# Shaping a nanobody against a Pseudomonas cupin

The surface this nanobody covers is a stretch of strands and loops, with exposed aromatic, aliphatic and proline side chains among scattered charges. It belongs to a cupin-superfamily mannose-6-phosphate isomerase from Pseudomonas.

Target: MPGRVHTHDKHVDSRILLGTLTNLQYAVSEVETGAWPLYEAHYHGDRYLKQTTNLLRKTSTRVDLSAGEPARMLAGDSYRIERHTFHEAVPLPGLTTCTLVCMHSPAPGSIKVVGVDGYPDVLSFERSEHPGHLFLRHI

Starting nanobody: QVQLQESGGGLVQAGGSLRLSCKASGIKVSYARITWYRQAPGKERELVALILGRRTTVTVDSVKGRFTISRDNVQNTVYLEMNNLKPEDTAVYYCNALSWYDDRNYWGQGTQVTVSS

Predicted starting complex, target first:
């Protein structure tokens, strides 16, 4: 992954089952001298073509980030990331953190990733094989 | 071989200041998220501050306005400037680097900060 600060095209509800994490939400401003390149996800969904791939593409947009108030979450806590909100979940390193995730309420718009310089302009990734909107996530 | 070395801890009176340093080798601090954690006796390790790029920093509410995190890419070092220290800031402070390229966490050995009343 070119970076960890990203958006979703759905609302994301999470419940911490084990461990701890800090959720960070960001205001993102597009500036020519921004510190970070912006990537966009492109999904190619033609199911009869075996060569269909999912891509992250570096855009010409550069951004700066301004962090909102950090939200520390403990086991038993729940939180939501609104769709199209830039965020990052920062687990306590060295401690297993497991979350139950529900993604719902899709809206138009690309998934975006704030990257770092030195990553390739185009990255491929595999589609999620999750059968539904609910899954466990180890962080 | 990646190594992080914290320094700058010590004993200080309440209201005083310290600057912690996290010097990295084997990794460039510009290619990692650098996070300061602290752990007081009998408590869980907690995030204090982190830095993403030159201008993007995060501090937790309990230290906001008192602690400042910064990065010097030439020295390959991340700093935590701690002002107006309080007894509740007493802890071992740890530097953590999460490499963006290998997705691994690296820890320093920690530096003790003790704030006396």
């Amino acid at each position: 992954m070119p970076g960890r600060v990203h958006t979703h095209d759905k609302h994301v509800d999470s419940r911490i089952l084990l461990g701890t994490l800090t959720n960070l939400q960001y205001a993102v401003s597009e500036v020519e001298t921004g510190a970070w390149p912006l990537y966009e996800a492109h999904y190619h969904g033609d199911r009869y073509l075996k060569q269909t791939t999912n891509l992250l593409r570096k855009t010409s947009t550069r951004v700066d980030l301004s962090a909102g108030e950090p939200a520390r979450m403990l086991a038993g806590d729940s939180y939501r990331i609104e769709r199209h909100t830039f965020h990052e979940a920062v687990p306590l390193p060295g401690l297993t953190t497991c979350t139950l995730v529900c993604m719902h309420s899709p809206a138009p718009g690309s998934i975006k990733v704030v990257g770092v310089d030195g990553y390739p302009d185009v990255l491929s990734f595999e589609r999620s094989e999750h059968p539904g909107h609910l899954f466990l996530r180890h962080i | 071989q990646v190594q992080l070395q914290e320094s700058g801890g010590g004993l200080v009176q309440a209201g005083g200041s310290l600057r912690l340093s996290c010097k990295a080798s084997g990794i460039k601090v510009s290619y990692a998220r650098i996070t300061w954690y602290r752990q007081a006796p009998g408590k869980e390790r907690e995030l204090v501050a982190l830095i993403l790029g030159r201008r993007t920093t995060v501090t937790v509410d309990s230290v906001k306005g008192r602690f400042t995190i910064s990065r010097d890419n030439v020295q390959n070092t991340v700093y935590l400037e701690m002002n107006n220290l309080k007894p509740e800031d007493t802890a071992v402070y740890y530097c953590n680097a999460l490499s963006w390229y290998d997705d691994r966490n690296y820890w320093g050995q920690g530096t003790q900060v003790t704030v006396s009343s």

All structures and binding changes here come from a computational model, not from measurement. Residues are numbered sequentially along each chain, without an antibody scheme. Each variant is built on and compared with the template, the best design so far.

## 1. T59F

What is your verdict on T59F in CDR2: a help, a hindrance, or neither? Neither, really, by the prediction. Threonine only grazes target P70, and the larger phenylalanine does no more. Binder E44 and V58 lose contacts with target R72 and L24, respectively, at no evident cost. We keep the starting template.

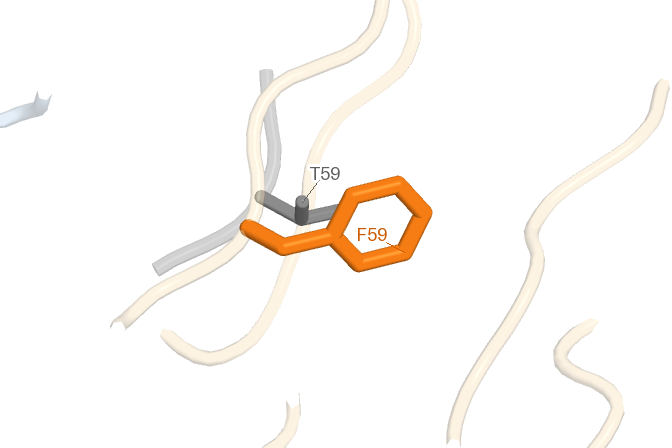
T59F, with the old side chain gray and the new orange; target residues, otherwise blue, are too distant to be drawn. In every panel, a dashed line is a polar contact in that particular model; a bond that most other predictions lack is treated as absent in the text.

## 2. R55Q/Y101W

Is binding lost with R55Q/Y101W? Yes, predicted binding declines. In the template, CDR2's R55 forms a salt bridge with target D64, while CDR3's Y101 lies against target Y119 and hydrogen-bonds to the backbone of target D117. The mutations remove a charge and a hydroxyl, and either could matter, but the variant has no reliable structure to consult. Neither is kept.

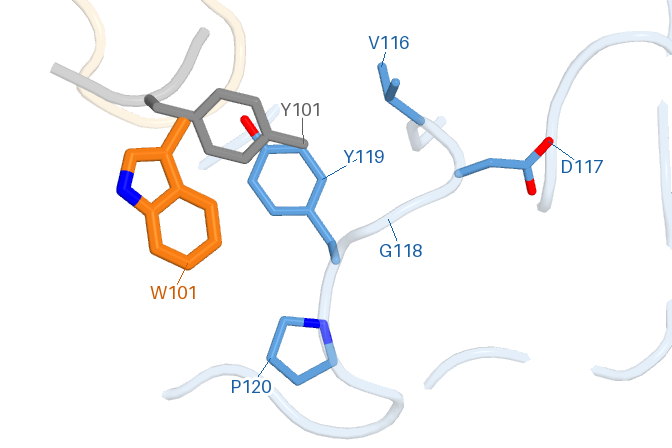
Y101W beside target V116, D117, G118, Y119 and P120.

## 3. W100H

Would W100H tighten or loosen the grip on the target? Likely neither, says the model. This CDR3 tryptophan touches target W36 and V116 and makes a backbone hydrogen bond to target Y119. The smaller histidine retains only V116. Elsewhere, one repulsion and one salt bridge disappear, but the contacts do not clearly explain the tolerance. W100 stays.

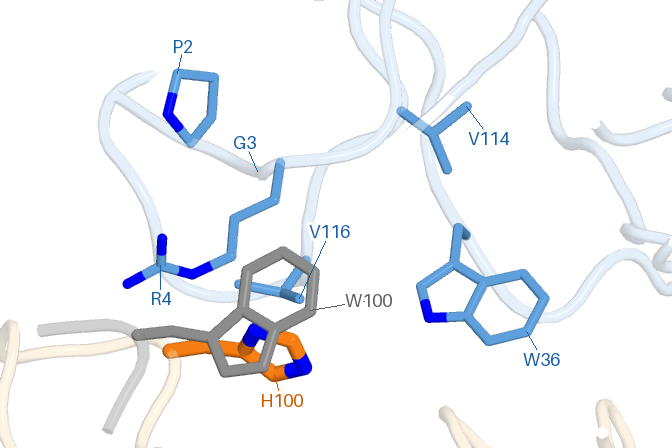
W100H among target residues including R4, W36 and V116.

## 4. D103E/N105I

Is D103E/N105I, in CDR3, a help, a hindrance, or neither? A predicted hindrance. Binder D103 pairs with target R4, and binder N105 rests on target P93. Glutamate keeps the charge but lengthens its reach, while isoleucine replaces an amide with a branched hydrocarbon. The variant cannot be placed confidently, and we cannot apportion the blame. The template stands.

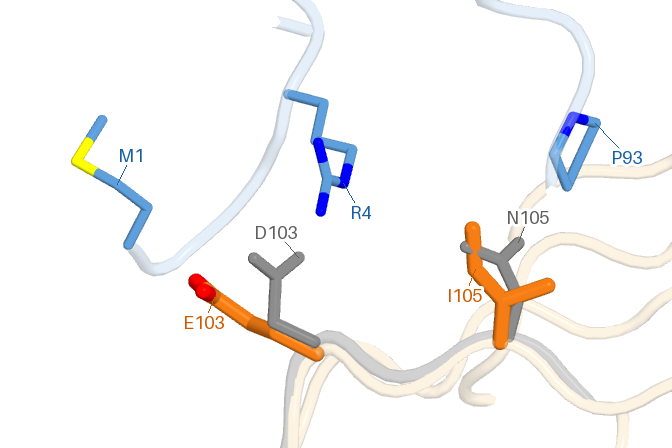
D103E/N105I laid onto the earlier design's pose, with target M1, R4 and P93.

## 5. N96V

Does N96V cost us binding? Yes, computed binding weakens. N96, at the base of CDR3, only brushes target P93, and the valine variant yields no trustworthy complex. So slight a contact explains little; perhaps the asparagine supports the loop's shape. We keep N96.

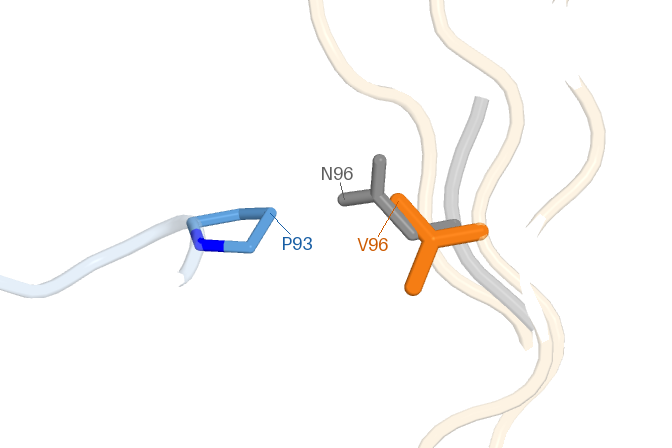
N96V near target P93.

## 6. G53P

Would G53P tighten or loosen the grip? Tighten it, the model predicts. Glycine in this CDR2 position hardly reaches target W36, whereas proline settles against both W36 and target V116. Neighbouring binder R54 gains contacts with target A35 and W36, although it also nears the like charge of target R62. Proline plausibly adds nonpolar surface while steadying the loop. This variant becomes the template.

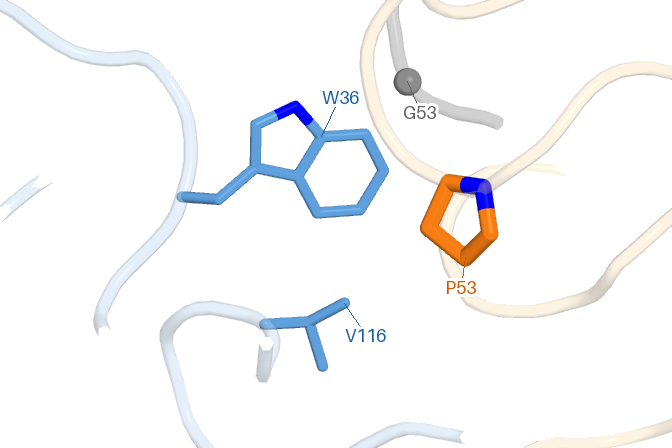
G53P with target W36 and V116.

## 7. T56I

How do you judge T56I: help, hindrance, or neither? A large hindrance to predicted binding. CDR2's T56 sits just within reach of target Y26, W36 and L65. Such hydrophobic neighbours might seem to invite isoleucine, yet no dependable binding arrangement emerges. The side chain may be too long for the space. We discard it.

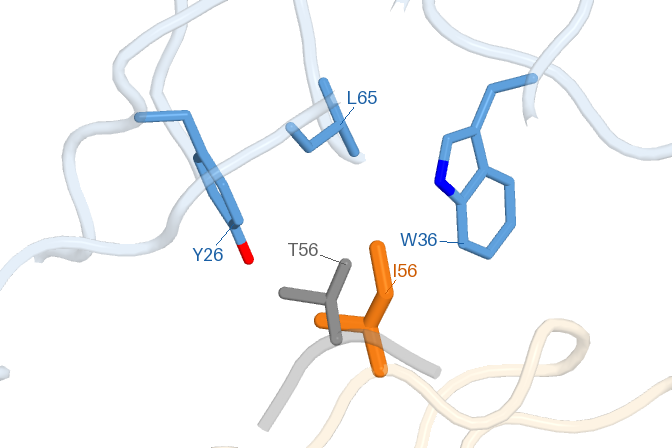
T56I with target Y26, W36 and L65.

## 8. V58F

Is binding lost with V58F? Yes, predicted binding falls steeply. V58 in CDR2 nestles against target L24 and P70. Phenylalanine is also hydrophobic but much bulkier, and the model cannot settle on a complex. Crowding is a reasonable inference, and valine stays.

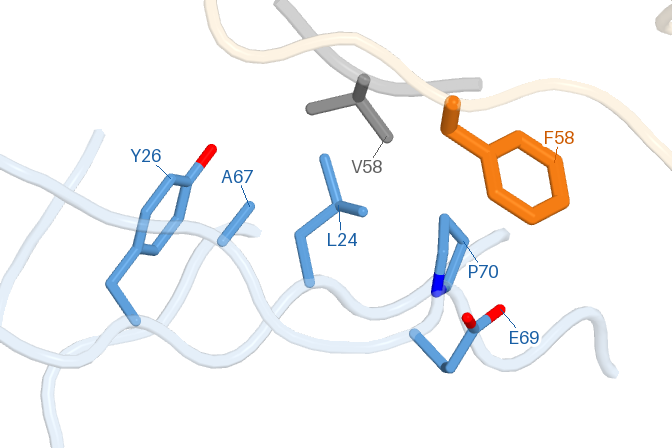
V58F among target L24, Y26, A67, E69 and P70.

## 9. V58R

Would V58R tighten or loosen the grip? Loosen it greatly, by the calculation. Arginine brings a long, charged side chain to where valine meets the nonpolar target L24 and P70. Again there is no reliable structure, but two chemically different large residues faring badly suggests limited room. The template is unchanged.

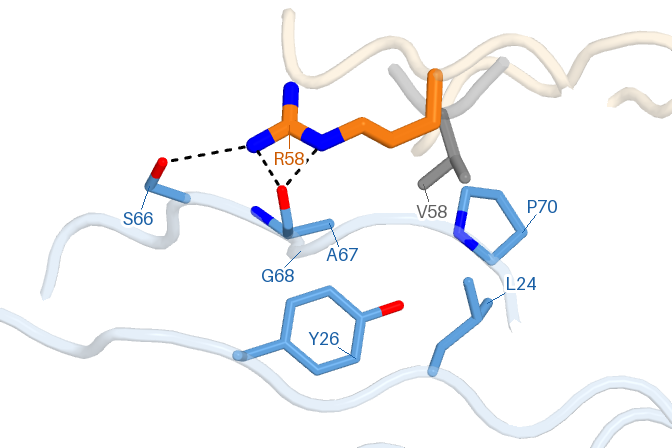
V58R among target residues including L24, Y26, A67 and P70.

## 10. T56V/N105Y

Your verdict on T56V/N105Y: help, hindrance, or neither? A large help, as predicted. Where threonine was only in glancing contact, binder V56 now presses on target W36 and L65. Valine keeps threonine's shape while trading its hydroxyl for a methyl, which may suit a nonpolar site too tight for isoleucine.

Binder Y105 meets target P93, as asparagine does, but offers an aromatic face, a common partner for proline. Binder Y31 also gains target V116, and binder W107 gains target L92, while binder P53 leaves V116. The gain belongs to the pair, and both mutations enter the template.

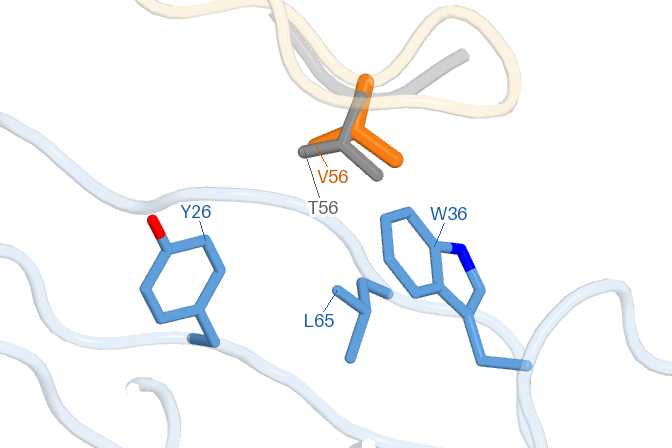
T56V with target Y26, W36 and L65.

## 11. D103L/Y105N

Does binding suffer with D103L/Y105N? Yes, it drops sharply in the model. Leucine cannot form binder D103's salt bridge and scarcely reaches its partner, target R4. The restored N105 still touches target P93, but binder W107 loses target L92, and binder W100 loses a hydrogen bond to the backbone of target P2. Both the missing charge and the missing ring may contribute. Neither mutation is carried forward.

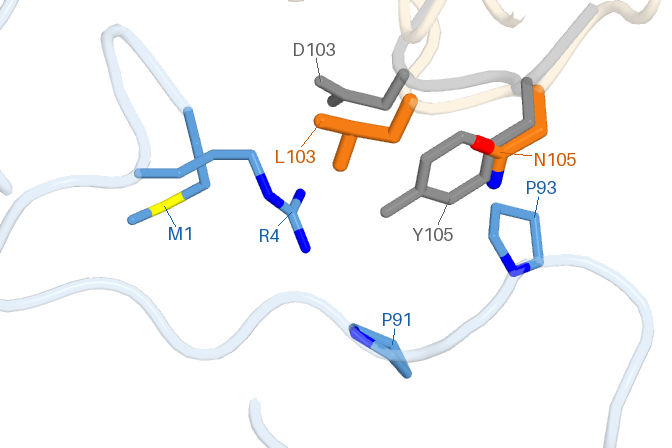
D103L/Y105N with target M1, R4, P91 and P93.

## 12. Y105H

Would Y105H alone tighten or loosen the hold? Loosen it, the prediction says. Histidine keeps the contact with target P93, yet binder W107 again parts from target L92. That contact accompanies tyrosine but neither asparagine nor histidine, suggesting that the larger ring helps seat its neighbour. Y105 stays.

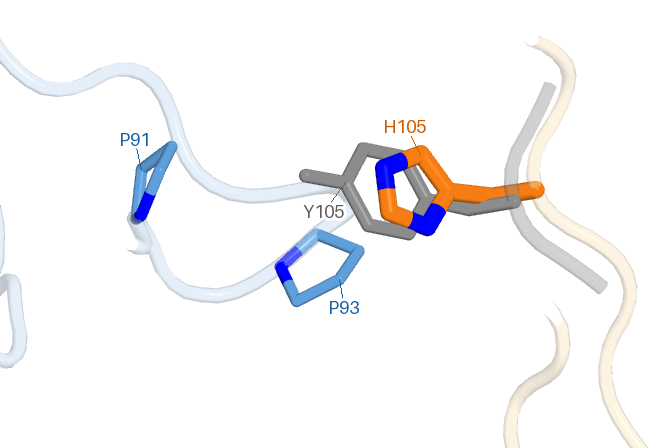
Y105H beside target P91 and P93.

## 13. R54K

Is R54K in CDR2 a help, a hindrance, or neither? A help to computed binding. Lysine preserves arginine's packing against target A35 and W36 but gives up a salt bridge with target D117. Meanwhile, binder D103 gains a hydrogen bond to the backbone of target M1. The slimmer side chain may fit more easily, though the local contacts do not explain the gain. This is our new template.

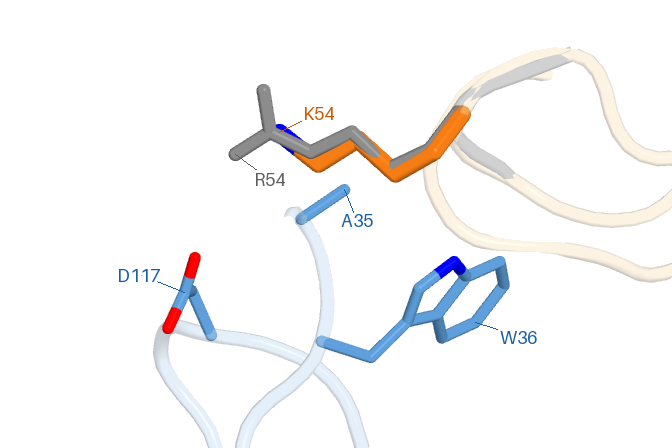
R54K with target A35, W36 and D117.

## 14. Y101F/R104E

Is binding lost with Y101F/R104E in CDR3? Yes, modelled binding declines. In this template, Y101 has no consistent partner, and position 104 has none before or after. Phenylalanine, lacking the hydroxyl, tucks among target Y39, L56, V113, G115, Y119 and L123. However, binder W100 exchanges target P2 and G3 for R4 and V5, losing its hydrogen bond to P2. The rearrangement may cost more than it returns, and we keep neither mutation.

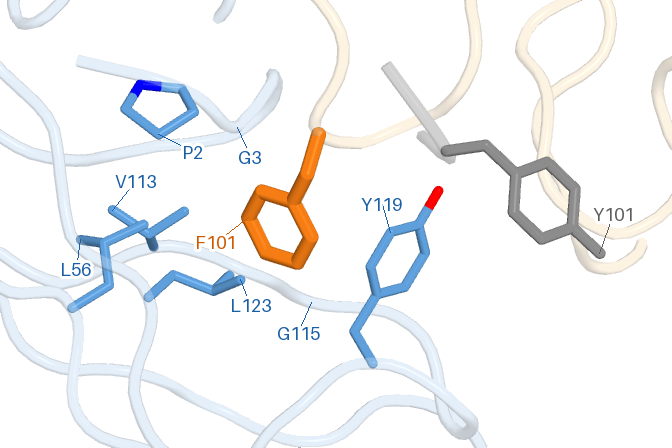
Y101F, with the old binder laid onto the new pose, near target residues including P2, L56, Y119 and L123.

## 15. V58T

Would V58T tighten or loosen the grip? Probably neither, on this prediction. Threonine keeps target P70, trades target L24 for A67, and hydrogen-bonds to the backbone of target G68, while binder L50 picks up L24. Taken with phenylalanine and arginine, this suggests that size matters more here than strict hydrophobicity. The template retains valine.

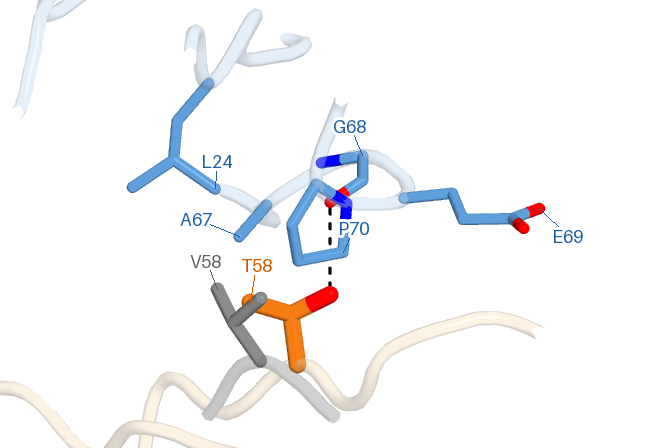
V58T with target L24, A67, G68, E69 and P70.

## 16. Y101F

What would you say of Y101F by itself: help, hindrance, or neither? A hindrance, the model finds, so the decline does not require R104E. Where tyrosine has no stable contact, phenylalanine again finds many, including target Y39, L56, Y119 and L123. Again binder W100 loses target P2 and G3, along with the hydrogen bond. Burying one ring apparently displaces its neighbour, and Y101 stays.

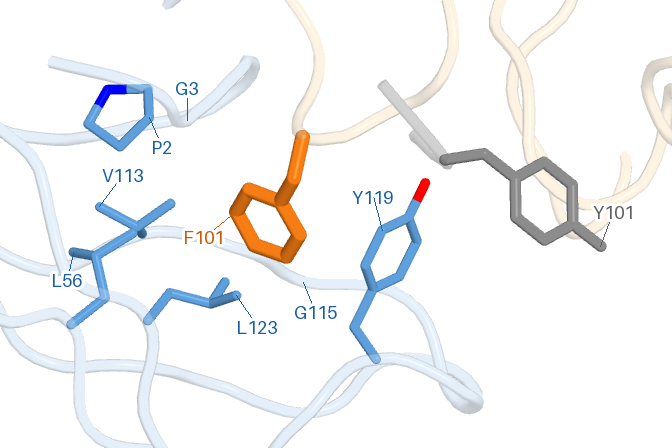
Y101F, with the old binder laid onto the new pose, near target residues including P2, G3, L56 and Y119.

## What this target wants from a binder

The best design carries G53P/R54K/T56V/N105Y and is predicted to bind far better than the starting nanobody, with a confidently modelled interface.

Final nanobody: QVQLQESGGGLVQAGGSLRLSCKASGIKVSYARITWYRQAPGKERELVALILPKRVTVTVDSVKGRFTISRDNVQNTVYLEMNNLKPEDTAVYYCNALSWYDDRYYWGQGTQVTVSS

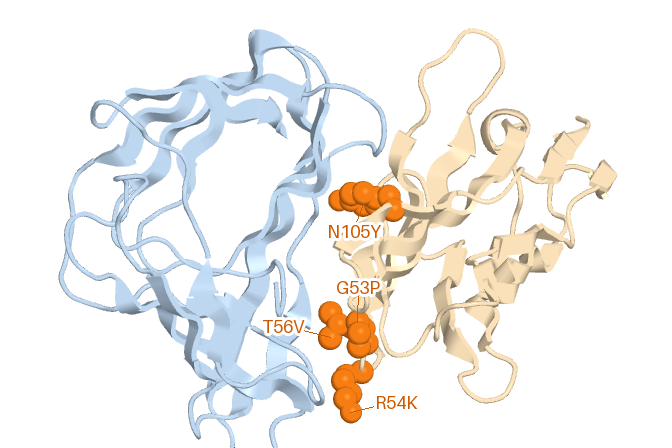
The final complex, with the target pale blue, the binder pale orange and side chains that differ from the start as orange spheres.

The predictions favor a compact, closely fitting CDR2. Binder L52, P53, K54 and V56 gather around target W36, with proline preferred to glycine at 53 and lysine to arginine at 54. Binder positions 56 and 58 appear to need small branched side chains: valine at 56, though tested only in a pair, and valine or threonine at 58.

At target L92 and P93, the predictions favor tyrosine at binder 105, alongside framework Y37 and W107. In CDR3, binder W100 lies against the target's N-terminus, although histidine is tolerated in the starting template. Aspartate seems the safest choice at binder 103, but its replacements are never tested alone. Binder R33, E46 and K64 add salt bridges to target E88, R72 and E69, respectively, whose importance is untested.

The predictions argue against isoleucine at binder 56, bulky residues at 58, valine at 96, phenylalanine at 101 and histidine at 105. They also suggest judging each mutation by what happens to its neighbours, since a side chain can gain many contacts while predicted binding falls.